Binding an aminopeptidase from Clostridia

A tyrosine stands out on one helix of the target, an aminopeptidase from Clostridia, at a site that also includes a second helix and a beta strand. The partner is a 90-residue minibinder. All structures and outcomes here are computed, and none has been checked by experiment.

Target sequence: MSDVRLDKLADILVNYSAQVKAGDFVYIECSEAALPWMKAVAREAVKAGGHVEYHLTSADVEETLIKYASEEQLKEERFMKKNVLERADVWISAWGGRNTRTLSNIPGDKLKANVQGASSWRKVPIIEKIRARDSHLRAISCRFF

Starting binder: QDDLDFSMRATVYSDGKKTTLELYSDDGDVVVKVRIVDDDGDVEEEEYESEDAEAAADKVFDLAKDWFKEQYKKADKKDPIYIDIEFSFQ

A model of the two together, with the target as the first chain:
């Protein structure tokens, strides 16, 4: 995606989809492949007066951690993401590119333990978790293909 | 050939309701098709023919902006808003 179109998309996401306001805490996350997207979104969010925090994810690092960690380690709740999302007014995330990561040969108990450790903020149940918190969080999830 | 750089499906969840906007190119990337599905499952469809792929992409952005503005006019301020956006380009 060209820089001009990234700027237009960021304008939509920040000013129309999320309607970031001055003083909002804005959490932005994406995979490494979407870094140019994150820069454009962060710029628009700061211009709108938001307090921006960000995080880059890596599927390769995640796969490595799952492969070598014990079930006990994987069950441990992911502290950083839980805390950031409890404080955020706006959450804008993207994950892009072809998802070709393979979890073959990972024992089912480790996959289950990993889901438990990430359970606070897994995307599939996110609407229920937002409503259970009785919060005005505006959550934007983007997928690049 | 110029591909449409912005093809989008956006779903807004608010007030226990789900509304979907689909924007995509067709016919060599100069036609923008719009499909809006409301919470009752009612469908509105429109098409716009543009001069070229760049104009079609600009139309997609303009339609998205107008649509989001309308969703916020309808939203109950007490409910959280979740927006799921899928977009692609080739």
């Amino acid at each position: 995606m060209s820089d001009v179109r990234l700027d237009k998309l960021a304008d939509i996401l920040v000013n129309y989809s999320a309607q970031v306001k001055a003083g909002d805490f804005v959490y932005i996350e994406c995979s490494e492949a979407a870094l140019p997207w994150m820069k454009a979104v962060a710029r628009e969010a700061v211009k709108a007066g938001g307090h921006v925090e960000y995080h880059l994810t890596s599927a390769d690092v995640e796969e490595t951690l799952i492969k070598y960690a014990s079930e006990e380690q994987l069950k441990e709740e992911r502290f950083m993401k839980k805390n950031v999302l409890e404080r955020a007014d706006v959450w804008i995330s993207a994950w892009g590119g072809r998802n070709t990561r393979t979890l073959s040969n990972i024992p089912g108990d480790k996959l289950k333990a990993n889901v438990q450790g990430a359970s606070s903020w897994r995307k599939v149940p996110i609407i229920e978790k937002i409503r259970a918190r009785d919060s005005h969080l505006r959550a934007i999830s983007c997928r690049f293909f | 050939q110029d591909d449409l750089d912005f093809s989008m499906r956006a779903t807004v969840y608010s007030d226990g309701k789900k509304t979907t906007l689909e924007l995509y190119s067709d016919d060599g990337d100069v036609v923008v098709k719009v499909r809006i599905v409301d919470d009752d499952g009612d469908v509105e469809e429109e098409e716009y023919e543009s001069e070229d792929a760049e104009a079609a992409a600009d139309k997609v952005f303009d339609l998205a902006k107008d649509w989001f503005k309308e969703q916020y006019k309808k939203a109950d301020k007490k409910d959280p808003i979740y927006i799921d956006i899928e977009f692609s380009f080739q």

Initially, the binder's helix 1 lies against target Lys8, Ile12 and Tyr16, while its strand 5 pairs with target residues 139 to 145. Mutations are always in the binder, and the residues they contact are the target's.

Problem 1. Loop residue Gly16 grazes target Arg131. Does G16Y make the binder stick better?

Solution. No, predicted binding stays roughly where it was, so the start remains the baseline. The new tyrosine finds no lasting partner, and hydrogen bonds gained by binder Tyr13 and Ser14 bring no clear benefit.

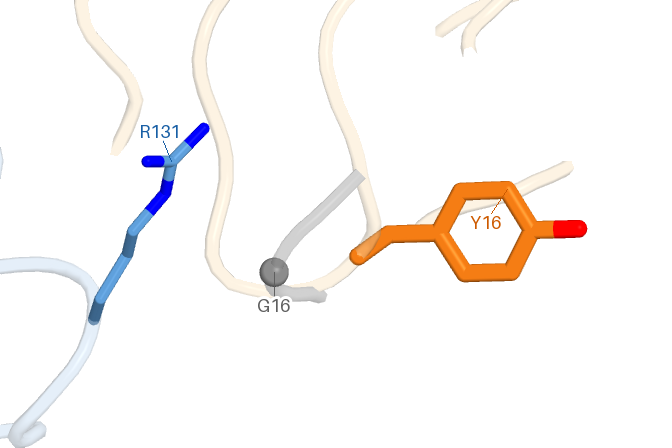
G16Y near target Arg131, with the old side chain gray, the new one orange and target residues blue. Here and below, any dashes link polar atoms that lie close in one sampled model; the text follows the consensus of the predictions, so the two can differ.

Problem 2. Helix residue Tyr72 hydrogen-bonds to target Ser17's backbone and touches Gln19. On strand 5, Phe87 contacts Met1, Leu9, Cys142 and Phe144. Does Y72H+F87E weaken or strengthen binding?

Solution. It strengthens predicted binding and becomes the baseline. His72 bonds to the backbones of both Tyr16 and Ser17. Glu87 loses most packing but keeps its strand pairing, and binder Ile81 gains a backbone bond to Leu137. The added bonds may explain the gain, though neither mutation is tested alone.

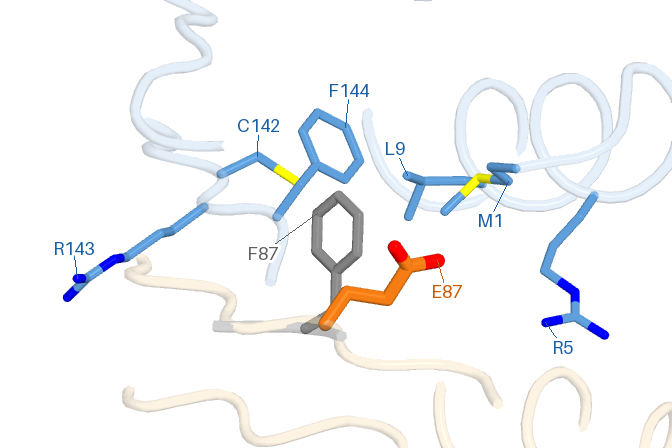
F87E with target Met1, Leu9, Cys142 and Phe144.

Problem 3. Loop residue Lys78 has no regular partner, while Tyr82 on strand 5 spreads across target Ile126, Ile127, Ile130 and their neighbors. Does K78R+Y82K retain less affinity than the baseline?

Solution. No, predicted affinity is about the same, and the baseline stands. Arg78 stays free, and Lys82 trades the packing for a hydrogen bond to Leu137's backbone, which perhaps compensates.

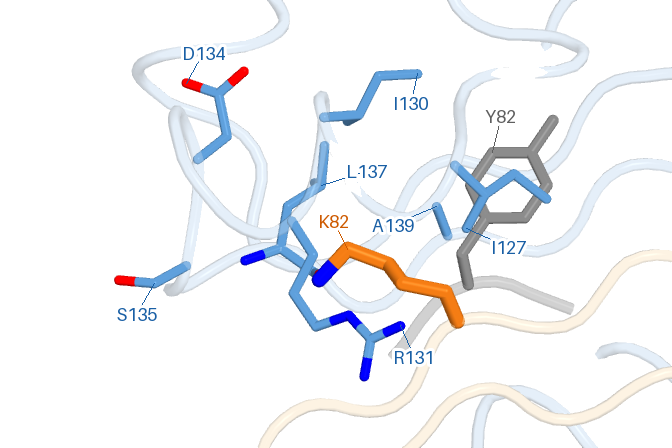
Y82K with target Ile127, Ile130 and Leu137.

Problem 4. Pro80 on strand 5 rests against target Ile130, Ser135 and His136, and terminal Gln90 brushes Arg5. Does P80Q+Q90W improve binding?

Solution. No, modelled binding hardly moves, and neither mutation is kept. Gln80 contacts Arg133 and Ser135, apparently an even exchange, while Trp90 finds nothing to hold.

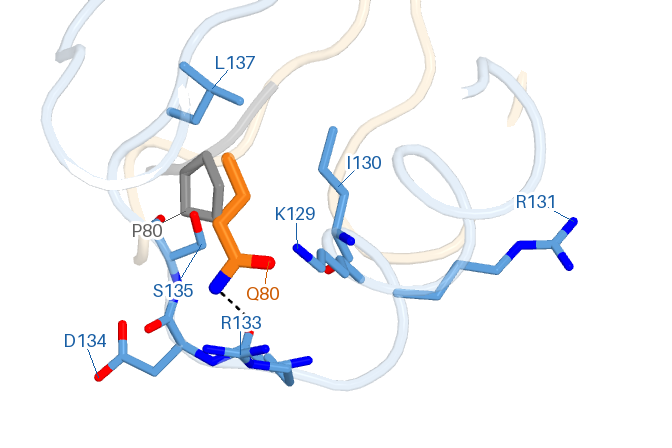
P80Q with target Ile130, Arg133 and Ser135.

Problem 5. On helix 1, Phe61 contacts target Arg5, Lys8 and Ile12, while Lys65 forms a salt bridge with Asp11 and lies along Ile12 and Tyr16. Does F61Y+K65N weaken or strengthen binding?

Solution. It greatly weakens predicted binding and is dropped. Tyr61 keeps the ring's contacts and adds Leu9, but Asn65 reaches only Tyr16. The lost salt bridge is a plausible cause, as is a hydroxyl placed among nonpolar groups.

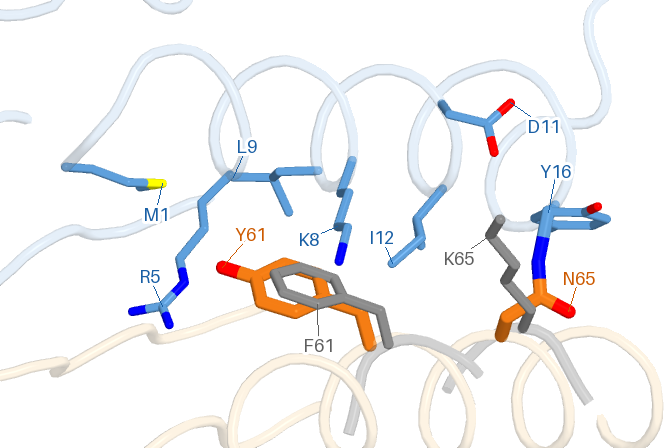
F61Y+K65N with target Lys8, Asp11, Ile12 and Tyr16.

Problem 6. Terminal Gln90 only skims target Arg5. Does Q90R retain less affinity than the baseline?

Solution. No, it is predicted to retain about the same, and is not adopted. Arg90 also just skims Arg5, probably too loosely for its charge to matter.

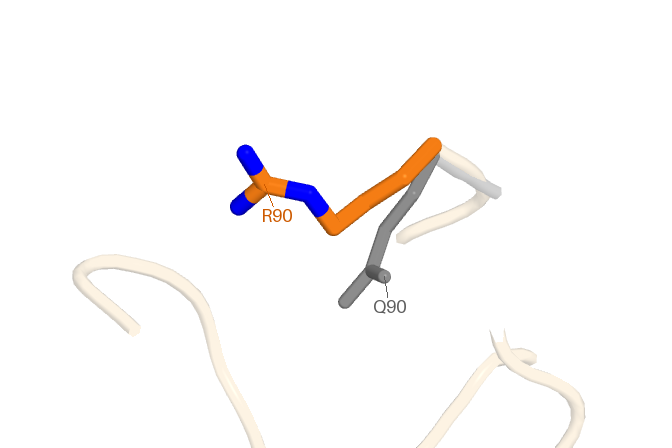
Q90R, with no target residue near enough to draw.

Problem 7. Starting again from Gln90 and its faint contact with target Arg5, does Q90F make the binder stick better?

Solution. No, computed binding stays level, and glutamine remains. Phe90 settles against Arg5 and Leu9, but packing by a presumably mobile chain end seems worth little.

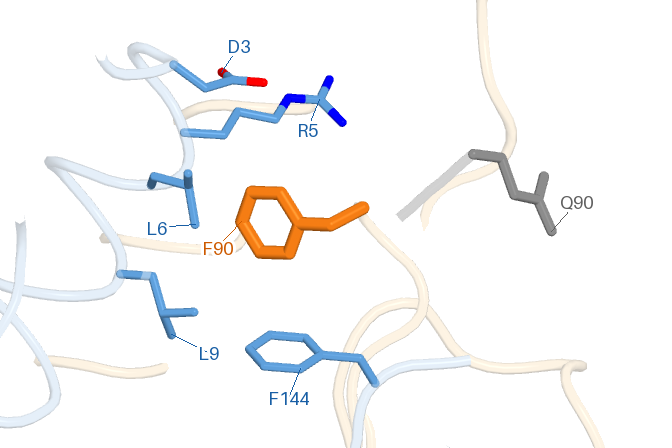
Q90F with target Arg5 and Leu9, the old binder laid onto the new pose.

Problem 8. Helix residue Phe61 meets target Arg5, Lys8 and Ile12. Ile81 on strand 5 makes backbone bonds with Leu137 and Ala139 and touches Arg138. Does F61L+I81P weaken or strengthen binding?

Solution. It sharply weakens modelled binding and is discarded. Leu61 preserves the helix contacts, but Pro81 disengages, the binder shifts, and its Lys65 loses the bridge to Asp11. Proline lacks the amide hydrogen used in strand pairing, making it the likelier cause.

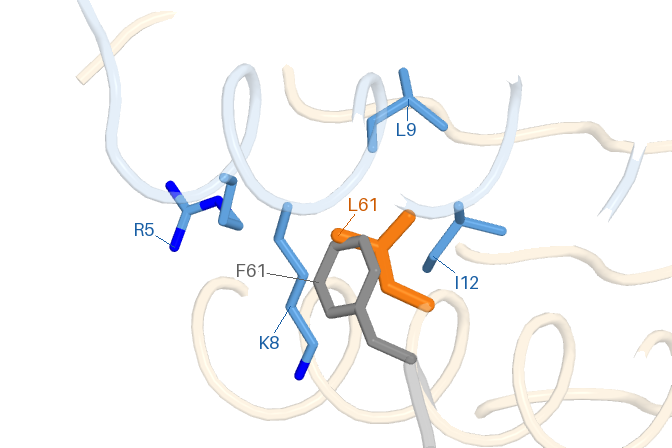
F61L with target Arg5, Lys8, Leu9 and Ile12.

Problem 9. On strand 5, Ile85 pairs with target Ser141 and Arg143 and touches Cys142, while Glu86 leans on Phe145. Does I85D+E86V retain less affinity than the baseline?

Solution. Yes, predicted affinity falls, so the baseline stays. The binder moves, Asp85 loses its hold, and Val86 merely grazes Arg143. Aspartate, charged and a poor strand former, may undo the pairing.

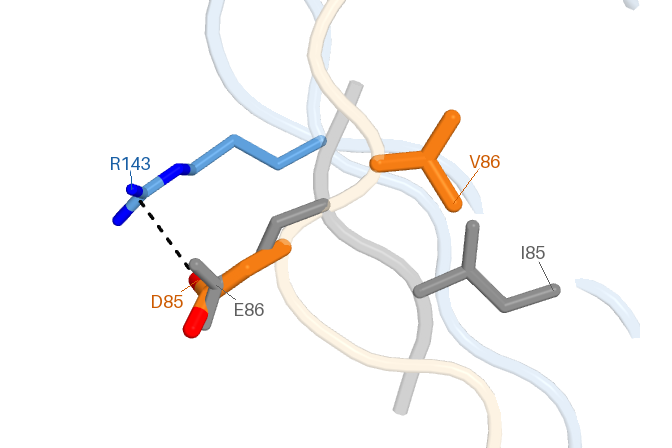
I85D+E86V with target Arg143, the old binder laid onto the new pose.

Problem 10. Ile83 on strand 5 contacts target Ser17 and Ile140 and pairs with Ala139 and Ser141. Loop residue Phe89 touches Arg5. Does I83N+F89Y improve binding?

Solution. No, predicted binding is far worse, and both are dropped. In a shifted pose, Asn83 loses the Ser141 bond and Tyr89 moves to Val115. A polar amide probably suits the surface around target Ile140 poorly.

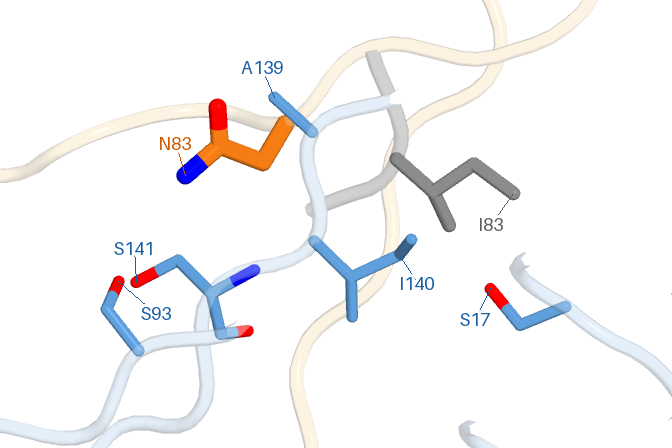
I83N with target Ser17, Ala139, Ile140 and Ser141.

Problem 11. Phe68 on helix 1 sits against target Ile12, Tyr16 and Ser17. Does F68M weaken or strengthen binding?

Solution. It greatly weakens computed binding and is rejected. Met68 touches the same residues, so local contacts do not explain the drop. Binder Ile81 and Glu87 lose some strand contacts, possibly an indirect effect.

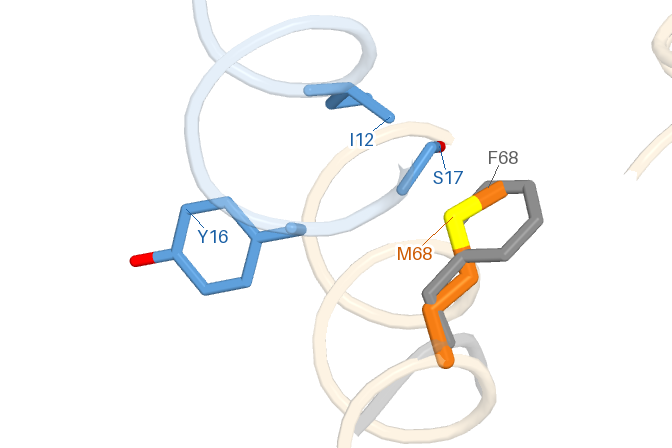
F68M with target Ile12, Tyr16 and Ser17.

Problem 12. Helix residue His72 bonds to the backbones of target Tyr16 and Ser17, and strand residue Tyr82 covers the patch around Ile127. Does H72W+Y82E retain less affinity than the baseline?

Solution. Yes, it is predicted to retain far less, and is set aside. Trp72 keeps the bonds, but Glu82 only brushes Ile130. Since lysine at 82 is tolerated, lost packing alone seems insufficient; the negative charge or tryptophan's bulk may be responsible.

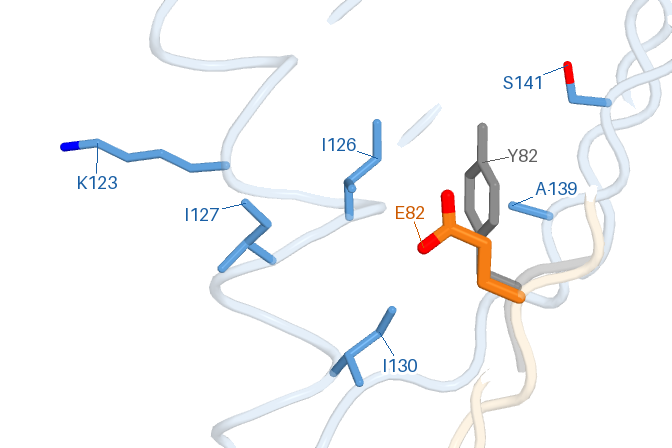
Y82E with target Ile126, Ile127 and Ile130.

Problem 13. Helix residue Phe68 still contacts target Ile12, Tyr16 and Ser17. Does F68L make the binder stick better?

Solution. Yes, it improves predicted binding and becomes the baseline. Leu68 touches only Tyr16, but binder Met8 now reaches Ile12 and binder Ile85 reaches Leu13. Compact, branched leucine may let its neighbors settle in a way that phenylalanine and methionine do not.

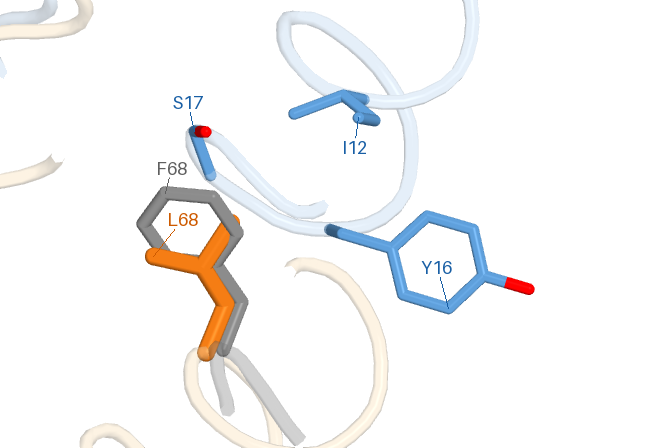
F68L with target Ile12, Tyr16 and Ser17.

Problem 14. Loop residue Lys78 now grazes target His136, and strand residue Pro80 lightly meets Arg131, Ser135 and Leu137. Does K78L+P80I weaken or strengthen binding?

Solution. It strengthens modelled binding, and both carry forward. The binder repositions, with Ile80 against Lys123, Ile127 and Ala139. Leu78 hardly reaches Ile130, whose backbone now bonds to binder Lys77. A nonpolar, strand-favoring residue at 80 plausibly helps, although its effect is not isolated.

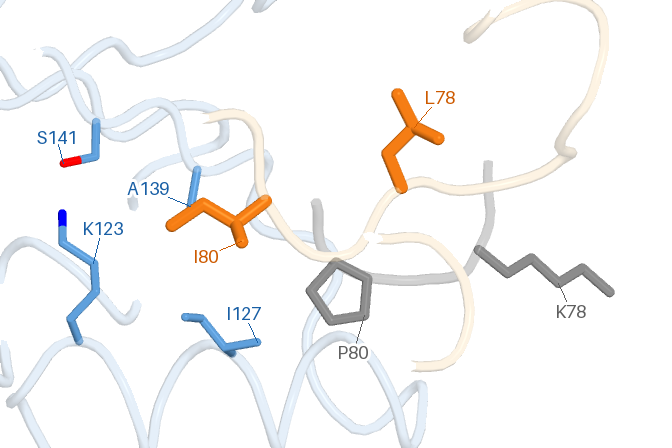
K78L+P80I with target Lys123, Ile127 and Ala139, the old binder laid onto the new pose.

Problem 15. Helix residue His72 bonds to target Tyr16 and Ser17, and strand residue Ile80 contacts Lys123, Ile127 and Ala139. Does H72R+I80D retain less affinity than the baseline?

Solution. Yes, predicted affinity is far lower, and the baseline holds. Arg72 loses the Tyr16 bond, the pose changes, and Asp80 makes only glancing contacts. Putting a charge on a largely nonpolar patch probably contributes.

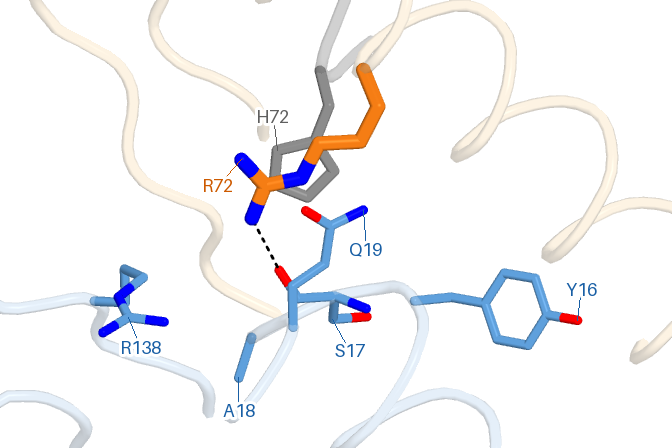
H72R with target Tyr16, Ser17 and Gln19.

Problem 16. Helix residue Leu68 touches target Tyr16. Asp84 on strand 5 forms a salt bridge with Arg143 and contacts Phe145. Does L68M+D84Y improve binding?

Solution. No, computed binding worsens, and neither is kept. Met68 touches Tyr16 and Ser17, while Tyr84 keeps the packing without the salt bridge. Either could be costly, given the lost charge pair and methionine's result in trial 11.

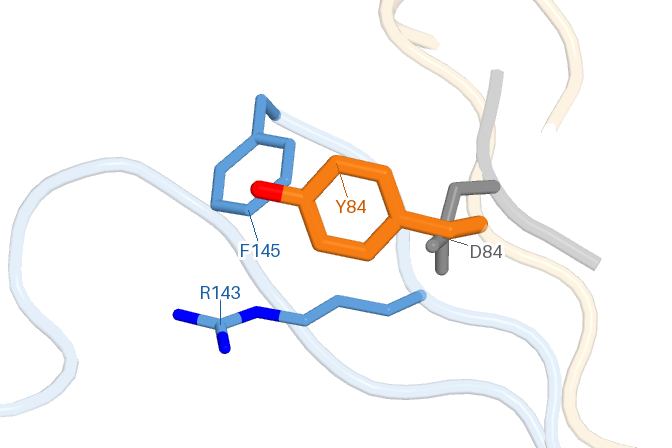
D84Y with target Arg143 and Phe145.

The best design carries F68L+Y72H+K78L+P80I+F87E. It is predicted to bind far better than the start, with a confidently modelled interface.

Final binder: QDDLDFSMRATVYSDGKKTTLELYSDDGDVVVKVRIVDDDGDVEEEEYESEDAEAAADKVFDLAKDWLKEQHKKADKLDIIYIDIEESFQ

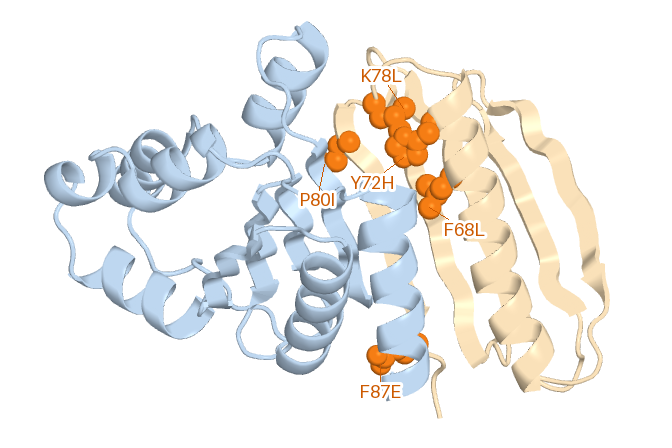
The final complex, with the target pale blue, the binder pale orange and side chains that differ from the start as orange spheres.

The predictions favor a binder strand that pairs with target Ala139 through Phe145 and presents nonpolar side chains. Binder Ile81, Ile83 and Ile85 now make the backbone bonds first made by positions 83, 85 and 87, a two-residue slide. Beside them, Ile80 covers target Ile127, and acidic Asp84 meets target Arg143.

On the binder's helix, the favored arrangement has a nonpolar ring at 61 against target Leu9 and Ile12, lysine at 65 for Asp11, leucine at 68 against Tyr16, and histidine at 72 bonding to the target backbone. The changes tried at binder positions 16 and 90 matter little. The predictions argue against methionine at 68 and, less certainly because the mutations come in pairs, against proline at 81, asparagine at 65 or 83, and acidic residues at 80, 82 or 85.